# Nanobody substitutions at the interface with a DUF2573 protein

The target is a DUF2573 domain-containing protein from Bacillaceae.

Target sequence: MANEFEEKFDALLKKYTELLLGDWSEEKQAKVEKWVMYTYISKSMPALTKHWNDTYPQAKEEVINLIREIKTLNDQHREAMANKKKQ

Starting nanobody, numbered sequentially along the chain: QVQLVESGGGLVQPGGSLRLSCAASGSIFFIYSMGWYRQAPGEQRESVASMDSFFGPTYADSVKGRFTISRDNAKNTVALQMNSLKPEDTAVYYCHADVLSDDGYYDYWGQGTQVTVSS

Nothing here was measured: all structures and effects on binding are a model's predictions.

## The CDR1 loop

The first variant puts aspartate in place of the binder's Phe29, and its interaction with the target is predicted to benefit. Phe29 lies against target Lys60 and Ile64. Asp29 keeps the Ile64 contact, forms a salt bridge with Lys60 and hydrogen-bonds through its backbone to target Arg68. Binder Asp102 also pairs with Lys60, and binder Phe54 and Asp102 gain backbone hydrogen bonds. A carboxylate probably suits this basic patch better than a nonpolar ring does. The variant becomes the current lead.

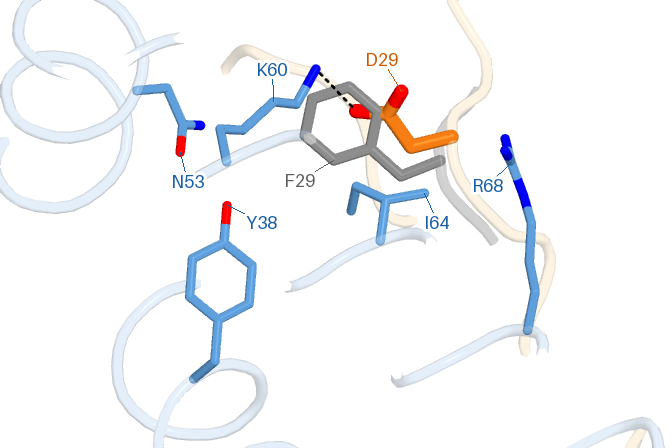
Aspartate in place of Phe29 near target Lys60, Ile64 and Arg68, with the old side chain gray, the new one orange and target residues blue. Each close-up shows one of several predicted models, with close polar atoms joined by dashes; a bond that most other predictions lack is treated as absent in the text.

## CDR2 and CDR3 contacts

With aspartate in place of Ser53 (CDR2) and valine in place of Tyr106 (CDR3), predicted binding drops sharply. In the lead, Ser53 rests on target Lys71 and makes backbone hydrogen bonds to it and Arg78, while Tyr106 covers target Pro46. The variant has no reliable modelled pose, so the loss cannot be traced to either substitution.

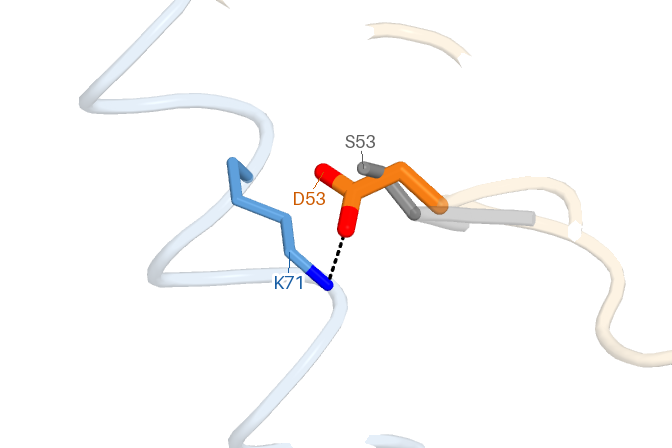
Aspartate in place of Ser53, with target Lys71.

For the binder carrying asparagine in place of Asp52 (CDR2) and phenylalanine in place of Tyr106, modelled association is favored over the current lead. Position 52 has no consistent target contact before or after, and Phe106 sits on target Pro46 as tyrosine did. The contacts do not explain the gain, although they suggest the tyrosine hydroxyl is dispensable. Both substitutions are carried forward.

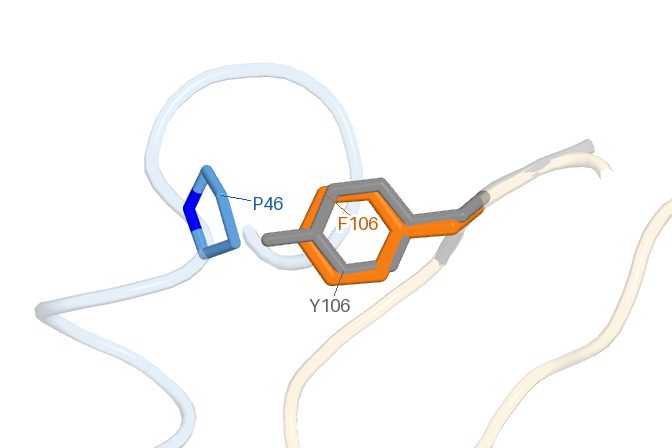
Phenylalanine in place of Tyr106, with target Pro46.

In silico, isoleucine in place of Leu100 and asparagine in place of Tyr105, both in CDR3, should greatly lower affinity. Ile100 retains leucine's contact with target Tyr38 and adds Ile64. Asn105 only grazes target Pro46, giving up tyrosine's packing on target Ser42 and Lys43 and its main-chain hydrogen bond with Ser42. Binder Phe106 moves onto those two residues, while binder Tyr32 and Asp102 each lose a hydrogen bond. The rearrangement may be costly, but neither substitution is isolated.

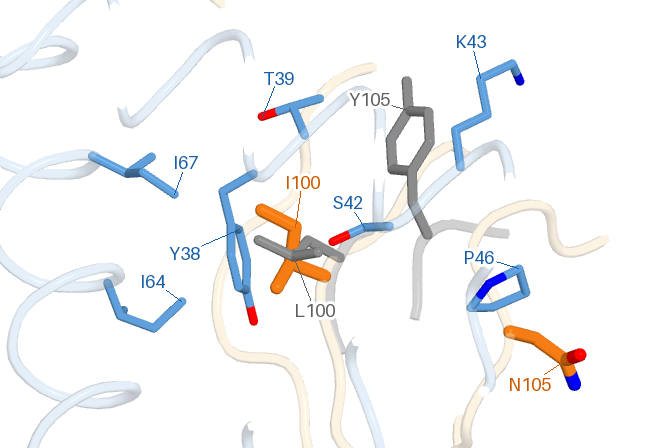
Isoleucine in place of Leu100 and asparagine in place of Tyr105, with target Tyr38, Ser42, Lys43, Pro46 and Ile64.

## Aromatic side chains and the CDR3 tip

After threonine in place of Tyr32 (CDR1) and proline in place of Phe55 (CDR2), predicted affinity is much reduced. In the lead, Tyr32 packs against and hydrogen-bonds to target Trp35 and Thr39, and Phe55 covers target Leu20. The model cannot place the variant with confidence. Two rings disappear together, and proline may also distort CDR2.

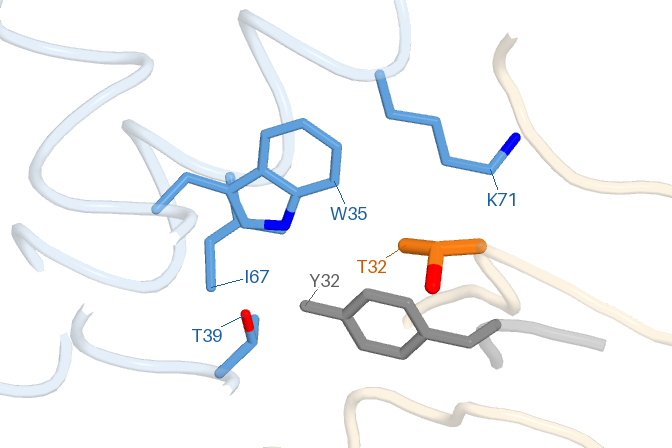
Threonine in place of Tyr32, with target Trp35 and Thr39.

With glutamate in place of Asp103 and serine in place of Gly104, both in CDR3, the predicted interaction suffers badly. The lead's Asp103 forms a salt bridge with target Lys50, and Gly104 skims target Ser42 and Pro46. No dependable pose emerges. Since the negative charge is preserved, added bulk or altered loop geometry is a more plausible cause.

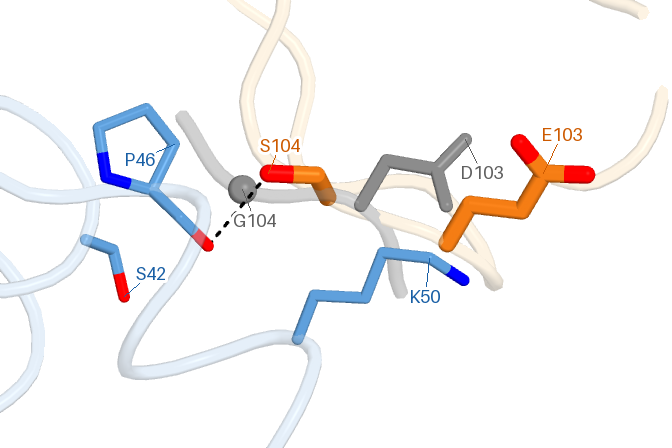
Glutamate in place of Asp103 and serine in place of Gly104, with target Ser42, Pro46 and Lys50.

In CDR2, glutamine in place of Phe54 and glutamate in place of Phe55 send predicted binding steeply down. Phe54 nestles among target Trp35, Ile70, Lys71 and Asn74, with Phe55 on target Leu20. The variant's placement is uncertain, but polar side chains would be expected to cover this largely hydrophobic surface poorly.

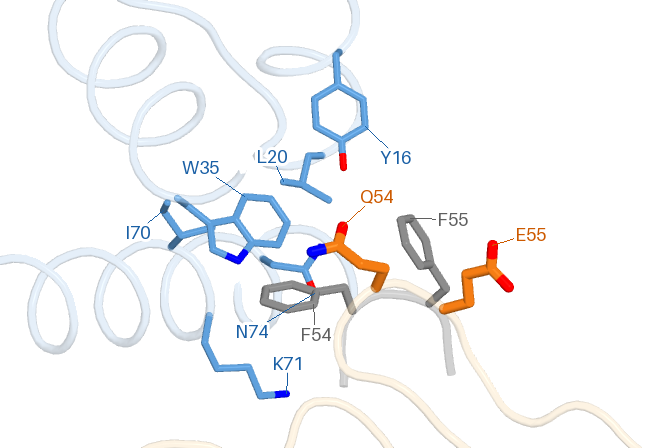
Glutamine in place of Phe54 and glutamate in place of Phe55, laid onto the earlier pose, with target Leu20, Trp35, Ile70, Lys71 and Asn74.

For the binder with serine in place of Phe54 and asparagine in place of Asp103, modelled association is strongly disfavored relative to the current lead. Serine is too small to replace the ring beside target Trp35 and Ile70, and neutral asparagine cannot form the salt bridge with target Lys50. Without a trustworthy pose, their separate effects are unknown.

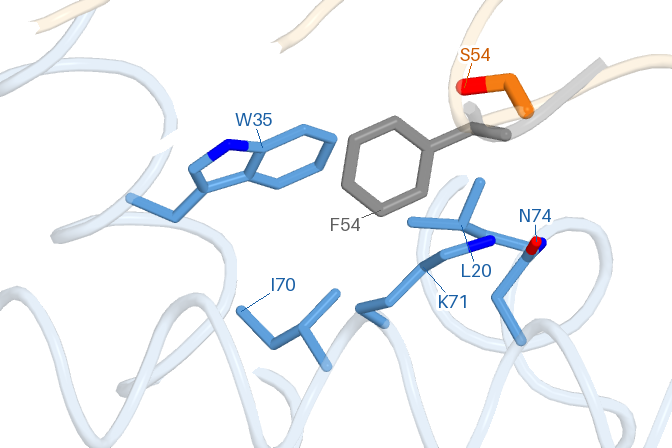
Serine in place of Phe54, laid onto the earlier pose, with target Trp35, Ile70, Lys71 and Asn74.

According to the model, methionine in place of Phe54 and lysine in place of Thr58, also in CDR2, should weaken affinity severely. Thr58 has no persistent target contact in the lead, and the variant yields no convincing complex. Methionine is hydrophobic but may lack the flat shape that fits against target Trp35. The added positive charge could also be unwelcome on a loop facing target Lys71 and Arg78.

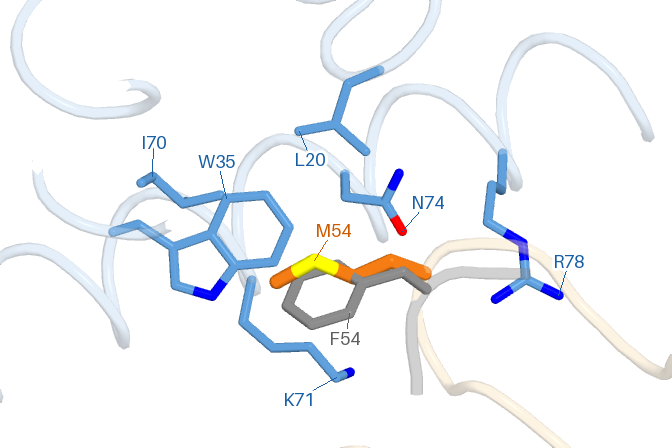
Methionine in place of Phe54, with target Trp35, Ile70, Lys71, Asn74 and Arg78.

Computed affinity after histidine in place of Gly56 (CDR2) and threonine in place of Asp103 is far lower. Gly56 brushes target Arg78 in the lead, where a ring might crowd the loop, and threonine removes the charge that pairs with target Lys50. The pose is too uncertain to distinguish these possibilities.

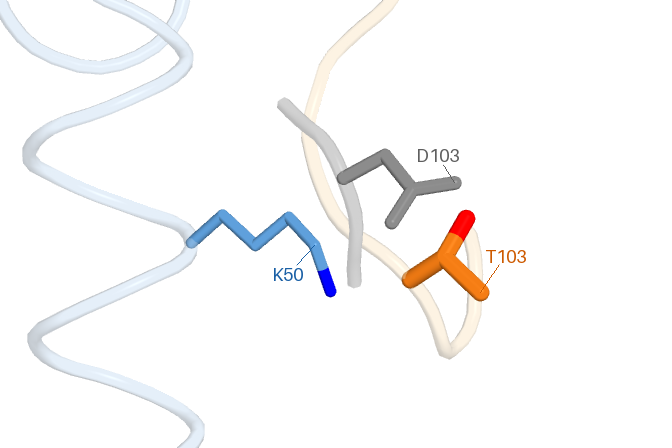
Threonine in place of Asp103, with target Lys50.

With alanine in place of Gly104 as the only substitution, the modelled interaction suffers heavily. Glycine makes just glancing contact with target Ser42 and Pro46, and the variant cannot be positioned reliably. The contacts offer little explanation; in this lead's CDR3 conformation, even a methyl group may be hard to accommodate.

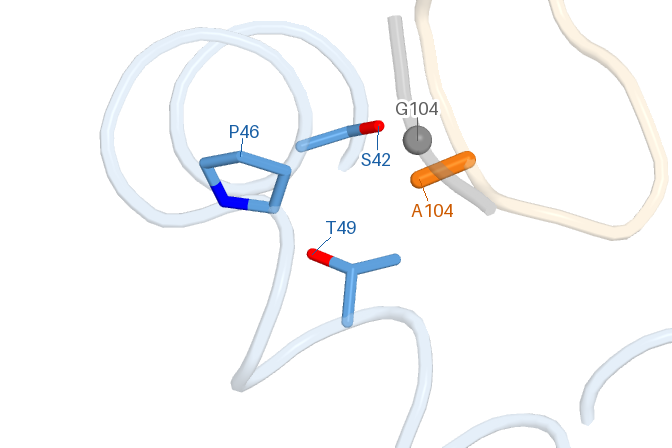
Alanine in place of Gly104, with target Ser42, Pro46 and Thr49.

## Binder positions 32, 53 and 105

With valine in place of Tyr32 and asparagine in place of Ser53, predicted binding falls a long way. Valine cannot make tyrosine's side-chain hydrogen bonds to target Trp35 and Thr39, and asparagine enlarges a small residue lying against target Lys71. No well-defined pose shows which change matters.

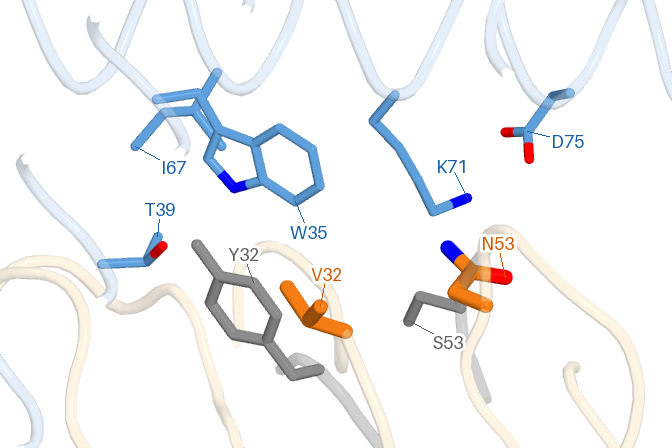
Valine in place of Tyr32 and asparagine in place of Ser53, with target Trp35, Thr39 and Lys71.

For the binder combining valine in place of Tyr32 with asparagine in place of Tyr105, predicted association is favored over the current lead. Both new side chains make only marginal contact, Val32 with target Thr39 and Asn105 with target Pro46, so the tyrosines' packing and hydrogen bonds are lost. Binder Phe106 shifts from Pro46 to Thr39. Binder Asp102 trades its backbone hydrogen bond to target Asn53 for a side-chain one and adds a backbone bond to target Lys50, whose salt bridge with binder Asp103 disappears.

Removing both rings may let CDR3 settle differently. Each substitution scored poorly with another partner, so the gain belongs to the pair, which is carried forward as the current lead.

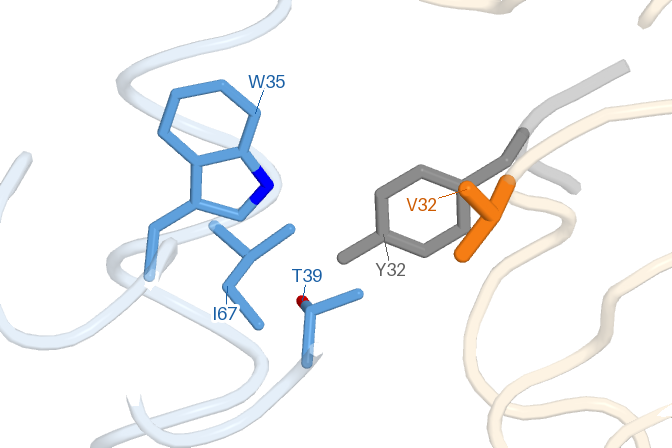
Valine in place of Tyr32, with target Trp35, Thr39 and Ile67.

In silico, tryptophan in place of Ser53 and serine in place of Asn105 should cut affinity substantially. Trp53 keeps serine's contacts with target Lys71. Ser105 restores packing on target Ser42 and Lys43 and the main-chain bond with Ser42, while binder Asp98 and Asp103 form salt bridges with target Lys43 and Lys50, respectively. However, binder Phe55 leaves target Leu20, binder Asp102 loses its hydrogen bonds to target Lys50 and Asn53, and binder Arg71 approaches the like-charged target Lys71. These costs apparently outweigh the new contacts.

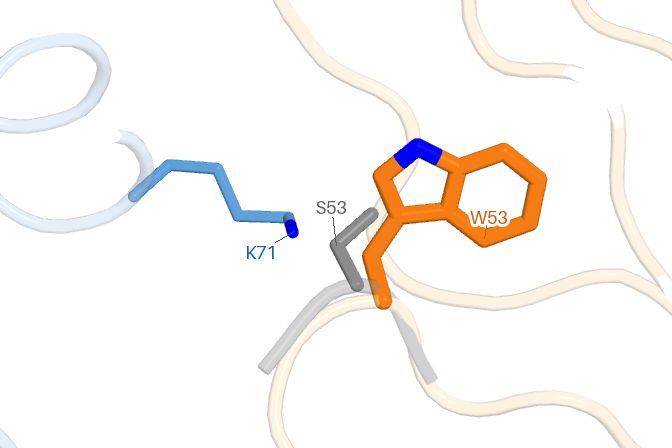
Tryptophan in place of Ser53, with target Lys71.

## The CDR3 tip and the Phe54 site

Predicted affinity after alanine in place of Gly104, now in the lead containing Val32 and Asn105, is essentially unchanged. Glycine lightly touches target Pro46, Ala47 and Lys50, whereas alanine packs against target Ser42, Pro46 and Thr49. Binder Phe54 gains a backbone hydrogen bond to target Asn74, but binder Asp102 loses its bonds to target Lys50 and Asn53. These changes seem to cancel, and glycine stays. The contrast with the earlier alanine variant suggests that tolerance here depends on the surrounding loop.

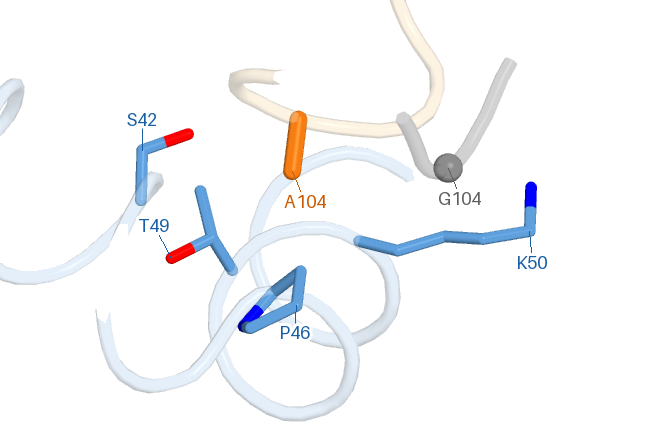
Alanine in place of Gly104, with the old binder laid onto the new pose, near target Ser42, Pro46, Thr49 and Lys50.

With tyrosine in place of Phe54 and serine in place of Asp102 (CDR3), the predicted interaction suffers greatly. Tyr54 preserves the ring's packing and adds hydrogen bonds to target Trp35 and the backbone of target Ile67. Ser102 hardly reaches the target, forfeiting aspartate's salt bridge with Lys60 and hydrogen bonds to Lys50 and Asn53, although it avoids repulsion from target Asp54. Losing this network is the likelier cause, but burying a hydroxyl at position 54 could also contribute.

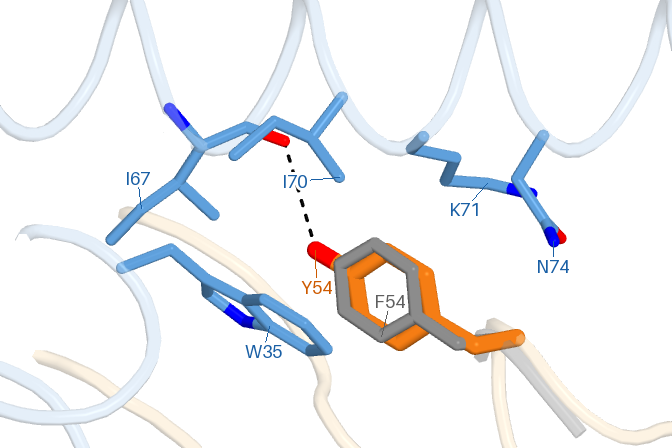
Tyrosine in place of Phe54, with target Trp35, Ile67, Ile70, Lys71 and Asn74.

With arginine in place of Phe30 (CDR1) and valine in place of Phe54, predicted binding goes down markedly. Phe30 lies on target Ile67 and Lys71 in the lead. The variant has no credible pose, but arginine would plausibly bring positive charge near Lys71, and valine would underfill the site beside target Trp35 and Ile70.

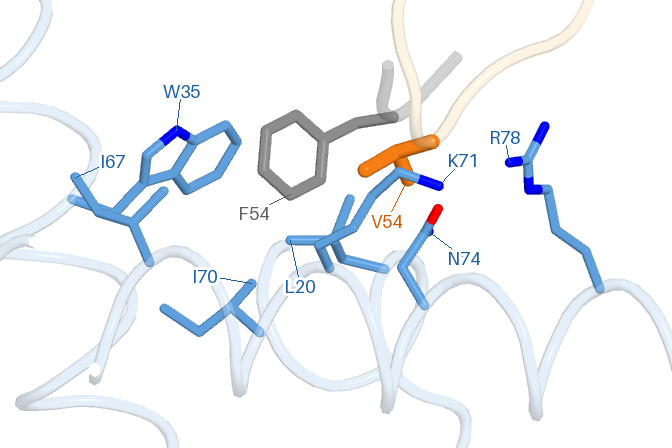
Valine in place of Phe54, laid onto the earlier pose, with target Trp35, Ile67, Ile70 and Lys71.

## What the target favors

The best design overall carries Asp29, Val32, Asn52, Asn105 and Phe106. It is predicted to bind far better than the starting nanobody, with a confidently modelled interface.

Final sequence: QVQLVESGGGLVQPGGSLRLSCAASGSIDFIVSMGWYRQAPGEQRESVASMNSFFGPTYADSVKGRFTISRDNAKNTVALQMNSLKPEDTAVYYCHADVLSDDGNFDYWGQGTQVTVSS

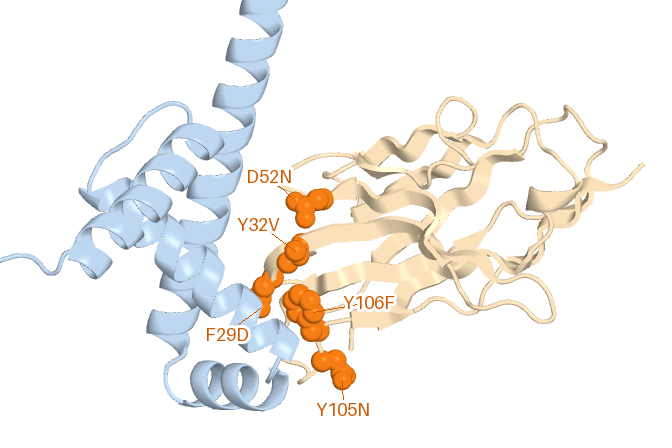
The final complex, with the target pale blue, the binder pale orange and side chains that differ from the start as orange spheres.

The predictions favor a hydrophobic center with acidic residues beside it. Binder Phe30 covers target Ile67 and Lys71, binder Phe54 fills the site lined by target Trp35, Ile70, Lys71 and Asn74, and binder Phe55 covers target Leu20. In CDR3, Leu100 meets target Tyr38, and Phe106 lies across target Thr39, Ser42 and Lys43. Binder Asp29 and Asp102 both pair with target Lys60, and Asp102 also hydrogen-bonds to target Lys50 and Asn53. Only Asp29 is an individually demonstrated gain in the model.

The predictions also favor a small serine at binder position 53, glycine as the safer choice at 104, and the smaller Val32 and Asn105 taken together. They argue against replacing the phenylalanines at 30, 54 and 55, enlarging Ser53, or changing Asp102 or Asp103, although those substitutions were all tested in pairs and the Asp103 salt bridge is absent from the final design. Added contacts do not guarantee better predicted binding, particularly when the Asp102 network is lost in exchange.